# Fitting a nanobody to the helices of an isoprenyl transferase

How does a binder cover greasy side chains when polar and charged ones lie right beside them? This mostly helical site on the isoprenyl transferase of Prochlorococcus marinus subsp. pastoris mixes leucines, isoleucine and alanine with serines, lysines and a histidine. Burying nonpolar groups is generally favorable, while polar groups that lose their water need new partners.

Target sequence: MRLNNLQLKNNLNLSNKLDKERIPEHIAIIMDGNGRWATKKGLPRSFGHNKGVSVLKEIIKASKNIDCKVLTVYAFSTENWIRPSNEVDFLINLFEKVLKKEISEIHQESIKIKFIGDLSPLPNSLKLLIKSSEALTNNNKKFTLNICVNYGGRQEIVKAAKEIAIKSSSGKIKPSDIDEQLFNSELLTKGSMDPELLIRTSGEKRISNFLLWQLAYSEIYVTDVLWPDFTESEFLKAIIDYQSRNRRFGGIESLSNESFEDSCYSSLSKND

Starting nanobody (VHH): EVQLVESGGGLVQAGGSLRLSCVASGIITDDDFLAWYRQPPGNERDWVATILRKTIVYADSVKGRFTVSRDNAKNTLYLQMNSLEPEDTATYYCWDVLKDIWGQGTLVTVSS

Modelled complex:
Amino acid sequence: MRLNNLQLKNNLNLSNKLDKERIPEHIAIIMDGNGRWATKKGLPRSFGHNKGVSVLKEIIKASKNIDCKVLTVYAFSTENWIRPSNEVDFLINLFEKVLKKEISEIHQESIKIKFIGDLSPLPNSLKLLIKSSEALTNNNKKFTLNICVNYGGRQEIVKAAKEIAIKSSSGKIKPSDIDEQLFNSELLTKGSMDPELLIRTSGEKRISNFLLWQLAYSEIYVTDVLWPDFTESEFLKAIIDYQSRNRRFGGIESLSNESFEDSCYSSLSKND
Amino acid sequence: EVQLVESGGGLVQAGGSLRLSCVASGIITDDDFLAWYRQPPGNERDWVATILRKTIVYADSVKGRFTVSRDNAKNTLYLQMNSLEPEDTATYYCWDVLKDIWGQGTLVTVSS
Repeated sequence: MRLNNLQLKNNLNLSNKLDKERIPEHIAIIMDGNGRWATKKGLPRSFGHNKGVSVLKEIIKASKNIDCKVLTVYAFSTENWIRPSNEVDFLINLFEKVLKKEISEIHQESIKIKFIGDLSPLPNSLKLLIKSSEALTNNNKKFTLNICVNYGGRQEIVKAAKEIAIKSSSGKIKPSDIDEQLFNSELLTKGSMDPELLIRTSGEKRISNFLLWQLAYSEIYVTDVLWPDFTESEFLKAIIDYQSRNRRFGGIESLSNESFEDSCYSSLSKND
Repeated sequence: EVQLVESGGGLVQAGGSLRLSCVASGIITDDDFLAWYRQPPGNERDWVATILRKTIVYADSVKGRFTVSRDNAKNTLYLQMNSLEPEDTATYYCWDVLKDIWGQGTLVTVSS
């Protein structure tokens, strides 16, 4: 991707504003607005999806450059299957094409790639490609990219509950052993800390069945920018906003002297 | 376009060894993402091993028994299979992952 001189200058300025000691270790993104973007420009919806892939590549690179450790992206929800079959087929073919093109570079850059969701309805060729890609990258430790495909948070929770029930009925665990740590060990995001920051593009202020368990304590950043227009600058702005939020509860005892501190009000700040 | 041809399959007794070859009609380099898969009778294809550059990864079921190597001068990928078990009976396929090109397969039968 080529950046002009103004974009490079803006990125450097924003990068200099980052507190490098407070980078979110795990960032989750709902990449919304590809179709709306194409429609606004009078283009087929496929053009928005293609542009969205280019944006994702830029954000993966930006994430690594700031030493973020995990990026989780919502590529397809379970609800996306209700779209016209030709659009669904296009998205699946685009996914396969992009994975083929990019997997060698992903591995060379020490990225572990994981696919999260119900892969059973995908074409067999794509399932084999996914399996080989996960196997190839499994021992990479610098950065993890989680791609949520045919994913639903409610469905994931139900599946975890079923696995726990099976283990309990077979005597491997007792009901009294069930706690948040055990439950978390049955989720597809196990091995990574929960996201500290959720970014949603396209202006919608809802979770859309994404990572319902894992987002319990995440800061939420919503931008009106459509995913194809999302840039490294917009990504850095989201992180700067995250860093500006009040984090005093870890040390609140030293700050809660004679009166209630206003630190309890800032966790849902609307600025930025 | 690259074509892949597997050979070296056959009947072998349990505990025996076999070496499979996958010859490409075009140039193979270290940058090619290559894999071995196998399809046991009546089952789906199972991943066996993957090679890209210096990285070689094996399925748990074959670790320590199977070895992948590549001879770029001969445009050939090898699968050395030792300590074979009846459960290793399958048609073995070589796959160029990025080009999505499969060989025709070579049958390995391991008798007890």

Residues are numbered sequentially along each chain, without an antibody numbering scheme. All structures and effects on binding are computed predictions, not measurements.

## The face over the target's L128 to L136

Problem: Is the W95T variant an improvement over the starting design?

Solution: Yes, it is a predicted improvement. In the binder's CDR3, W95 lies against the target's L128 and L129, whereas threonine makes no steady contact. Binder V97 now reaches target S132, and binder D100 loses both a salt bridge to target K100 and an unfavorable approach to target E96. Removing the bulky ring may let the loop settle better. W95T is kept.

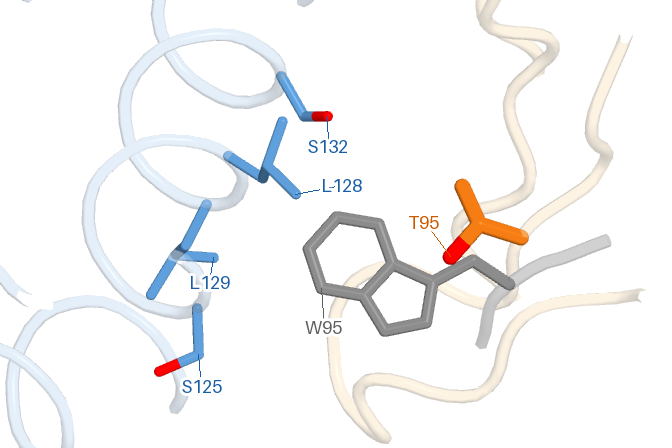
W95T near target S125, L128, L129 and S132, with the old side chain gray, the new one orange and target residues blue. The close-ups each come from a single predicted structure, whose polar contacts are dashed; only those that persist from model to model count as bonds in the text.

Problem: Is F33M bad news for binding?

Solution: Yes, predicted binding suffers greatly. F33, in the binder's CDR1, rests on the target's I103, S132 and L136. With methionine, the binder cannot be placed reliably, which suggests that a flexible nonpolar chain is no substitute for the flat ring. Phenylalanine stays.

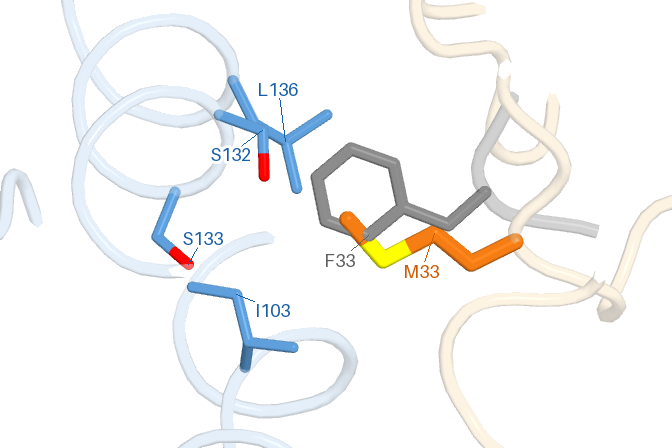
F33M with target I103, S132, S133 and L136.

Problem: Does the V97Q variant outperform the best design so far?

Solution: No, its predicted performance is on par. Valine at this CDR3 position touches target L129 and S132; glutamine keeps the first contact and hydrogen bonds to the serine. However, binder Y37 loses its own bond to that serine, and binder T50 leaves target L136. Gains and losses may cancel, and valine stays.

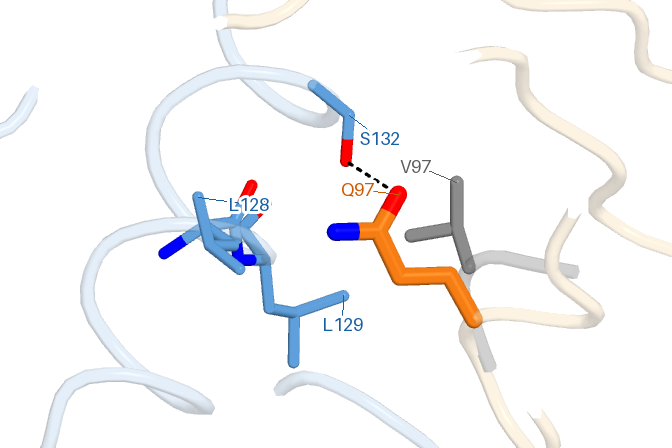
V97Q beside target L128, L129 and S132.

Problem: In which direction, if any, does F33V move binding?

Solution: Sharply downward, in the prediction. No dependable bound arrangement emerges once valine replaces the ring that covers target I103, S132 and L136. Since methionine also fails, this position appears to need phenylalanine's size and shape as well as its greasiness. The mutation is dropped.

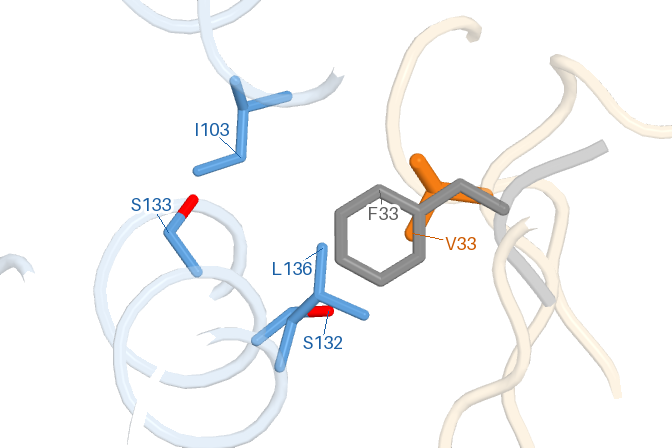
F33V with target I103, S132, S133 and L136.

## CDR2 and the edges of the interface

Problem: How does the R53E variant rank against the best design so far?

Solution: Far below it in predicted binding. R53, in the binder's CDR2, only grazes target S104 and Q108, yet glutamate leaves the complex without a trustworthy model. Charge reversal may matter, but these faint contacts do not explain so large a loss. Arginine stays.

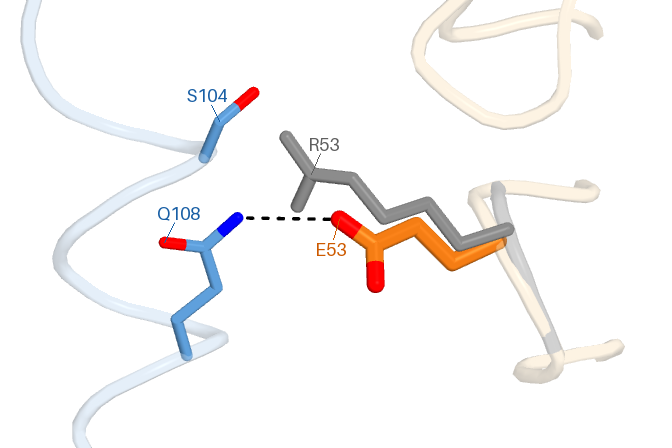
R53E near target S104 and Q108.

Problem: Does T50V improve on the best design so far?

Solution: Yes, the predicted improvement is large. Threonine at this CDR2 position touches target L136, and valine reaches target A135 too. Replacing a hydroxyl with a methyl plausibly suits this nonpolar patch. Elsewhere, binder D46 gains a salt bridge to target K131 as binder W47 loses contact with it, binder R53 hydrogen bonds to target S104, and binder V57 meets target L136. T50V is carried forward.

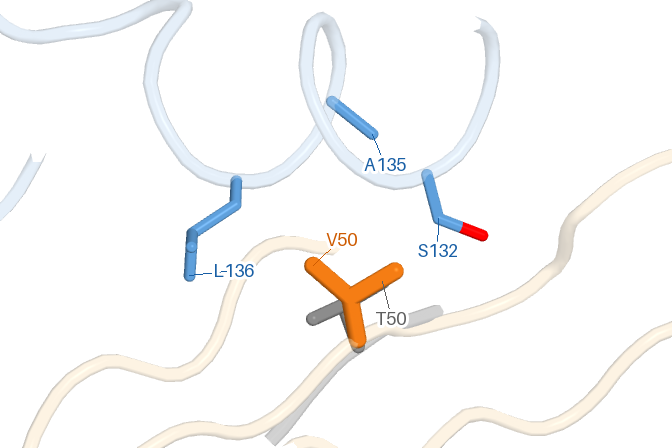
T50V against target S132, A135 and L136.

Problem: Does D32S spell trouble for binding?

Solution: No, the predicted effect is neutral. Neither aspartate nor serine at this CDR1 position holds a steady contact with the target, which probably explains the indifference. The mutation is not kept.

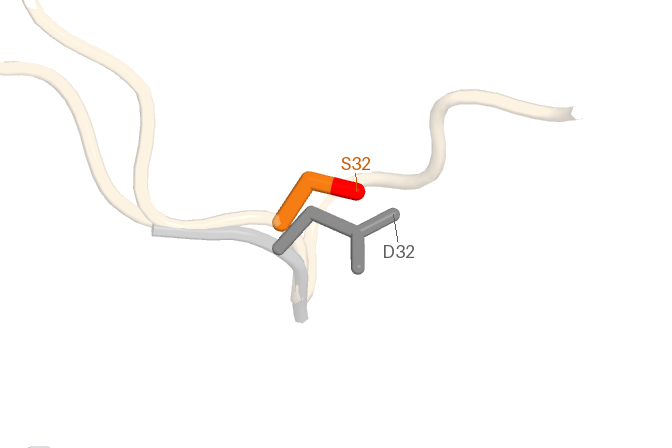
D32S, with no target residue close enough to be drawn.

Problem: Is it fair to say that D100S outperforms the best design so far?

Solution: Yes, it is predicted to bind better. By now D100, in the binder's CDR3, only brushes target K100 and S125, while serine sits against the latter. A small neutral group may be easier to accommodate than a charge without a firm partner. Binder W47, V50 and V97 gain contacts with target K131, S132 and L128, respectively, although hydrogen bonds are lost from binder Y37 to the target's L128 backbone and from binder R53 to target S104. D100S is kept.

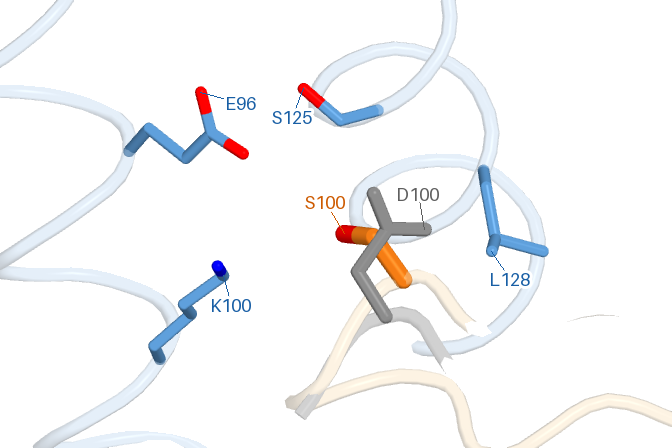
D100S among target E96, K100, S125 and L128.

Problem: Which way, if at all, does binding shift with V50S?

Solution: Predicted binding falls steeply. Valine covers target S132, A135 and L136, whereas serine, probably too small and polar, holds none of them. The salt bridge from binder D46 also disappears, along with contacts from binder F33 to target S133 and binder V57 to target L136. Hydrogen bonds gained by binder Y37 and S100 do not appear to compensate. Valine stays.

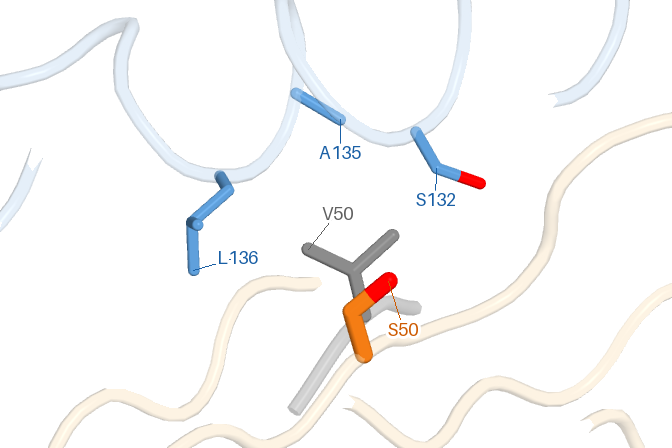
V50S against target S132, A135 and L136.

Problem: Where does R53F stand relative to the best design so far?

Solution: Below it, according to the prediction. Phenylalanine presses on target S104 and Q108, which arginine merely skims, and binder Y37 and S100 gain hydrogen bonds. But binder W47 parts from target K131, binder V97 from target L128, and binder L98 loses its backbone hydrogen bond to target K100. A ring against these polar residues may shift the wider fit. The mutation is dropped.

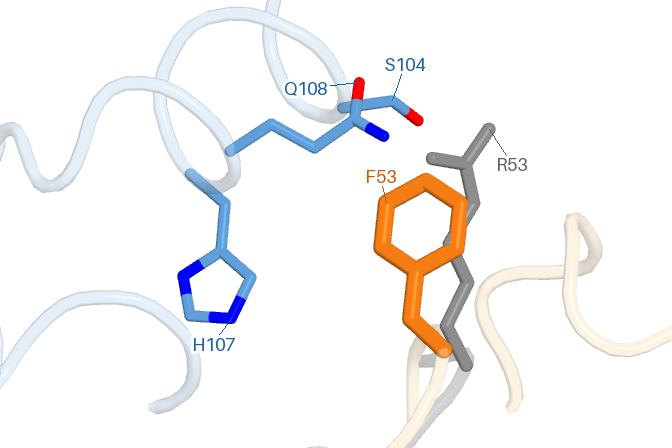
R53F near target S104, H107 and Q108.

Problem: Is V50D an advance on the best design so far?

Solution: No, it is a large predicted step backward. Valine's fit against target S132, A135 and L136 gives way to a complex that cannot be modelled with confidence. The cost of burying a negative charge on a nonpolar patch is a likely cause. Valine is retained.

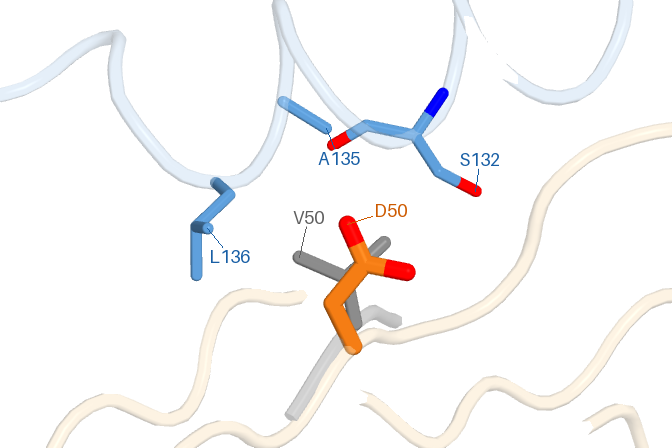
V50D against target S132, A135 and L136.

## CDR3 and the patch around the target's A135

Problem: Is L98F bad news for binding?

Solution: No, it is good news: predicted binding rises. Leucine at this CDR3 position leans on target K100 and makes a backbone hydrogen bond to it. Phenylalanine preserves both interactions and extends to target I103 and L129, apparently filling nonpolar space that leucine leaves open. L98F is carried forward.

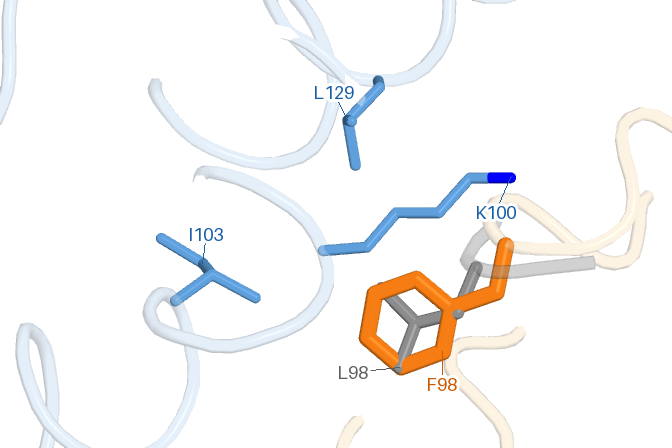
L98F with target K100, I103 and L129.

Problem: Does the T95H variant outperform the best design so far?

Solution: No, it is predicted to do far worse. Both side chains at this CDR3 position scarcely reach target L128, but binder V50, V97 and S100 lose contact with target S132, L128 and S125, respectively. Histidine, like the original tryptophan, may be a ring that keeps its neighbors from seating well. Threonine stays.

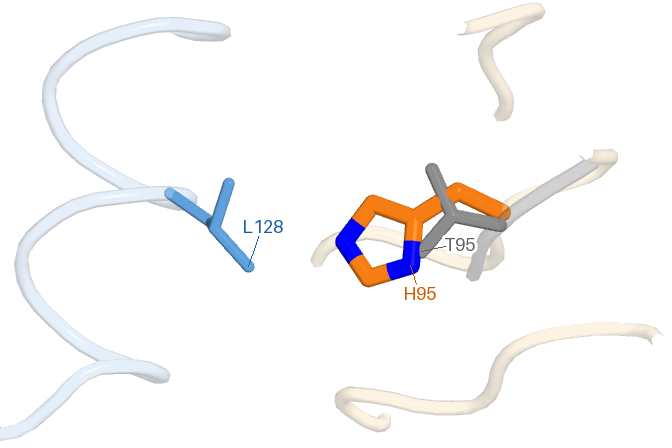
T95H beside target L128.

Problem: In which direction, if any, does V50M change binding?

Solution: Strongly downward, as computed. Methionine keeps valine's contacts with target S132 and A135 but misses L136. Binder F33 also loses target S133, and binder W47 loses target K131. Nonpolar character alone seems insufficient here without valine's compact, branched shape. The mutation is dropped.

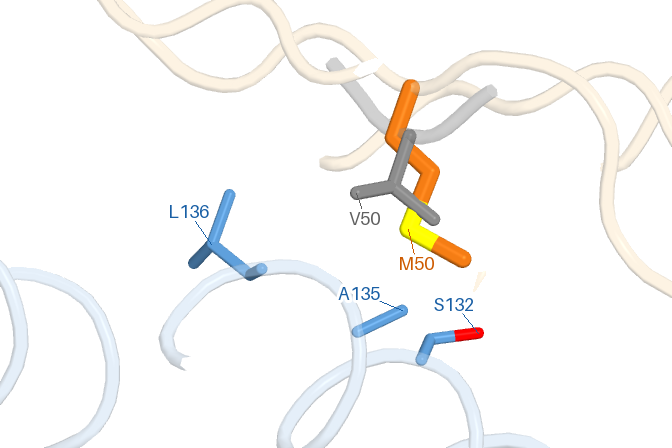
V50M against target S132, A135 and L136.

## The whole interface

The best design overall carries T50V/W95T/L98F/D100S. Its interface is modelled with confidence, and it is predicted to bind far better than the start.

Final sequence: EVQLVESGGGLVQAGGSLRLSCVASGIITDDDFLAWYRQPPGNERDWVAVILRKTIVYADSVKGRFTVSRDNAKNTLYLQMNSLEPEDTATYYCTDVFKSIWGQGTLVTVSS

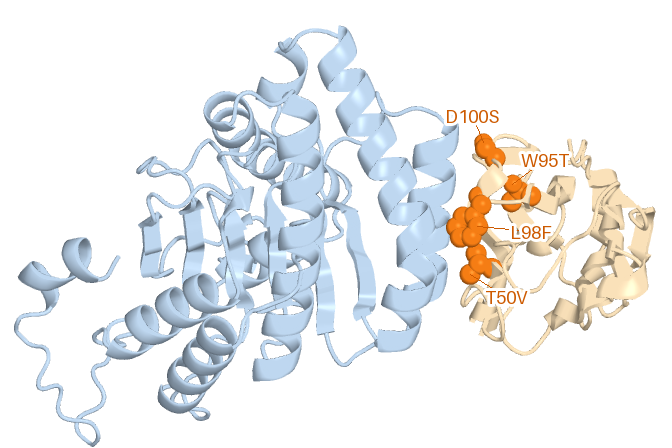
The final complex, with the target pale blue, the binder pale orange and the side chains that differ from the start as orange spheres.

The predictions favor closely fitted nonpolar side chains over the target's leucines. On the binder, that means phenylalanine at 33 over target L129, S132, S133 and L136, valine at 50 against target A135 and L136, and phenylalanine at 98 reaching target I103 and L129. Small, neutral residues are favored at binder positions 95 and 100, while 32 and 97 tolerate the replacements tried.

Around this core, the model places binder Y37 and W102 on target L128, with polar links from binder Y37, T55 and D46 to target S132, H107 and K131, respectively; these positions remain untested. The predictions argue against methionine or valine at binder position 33, polar, charged or long side chains at 50, rings at 95, and exchanging the arginine at 53 for glutamate or phenylalanine.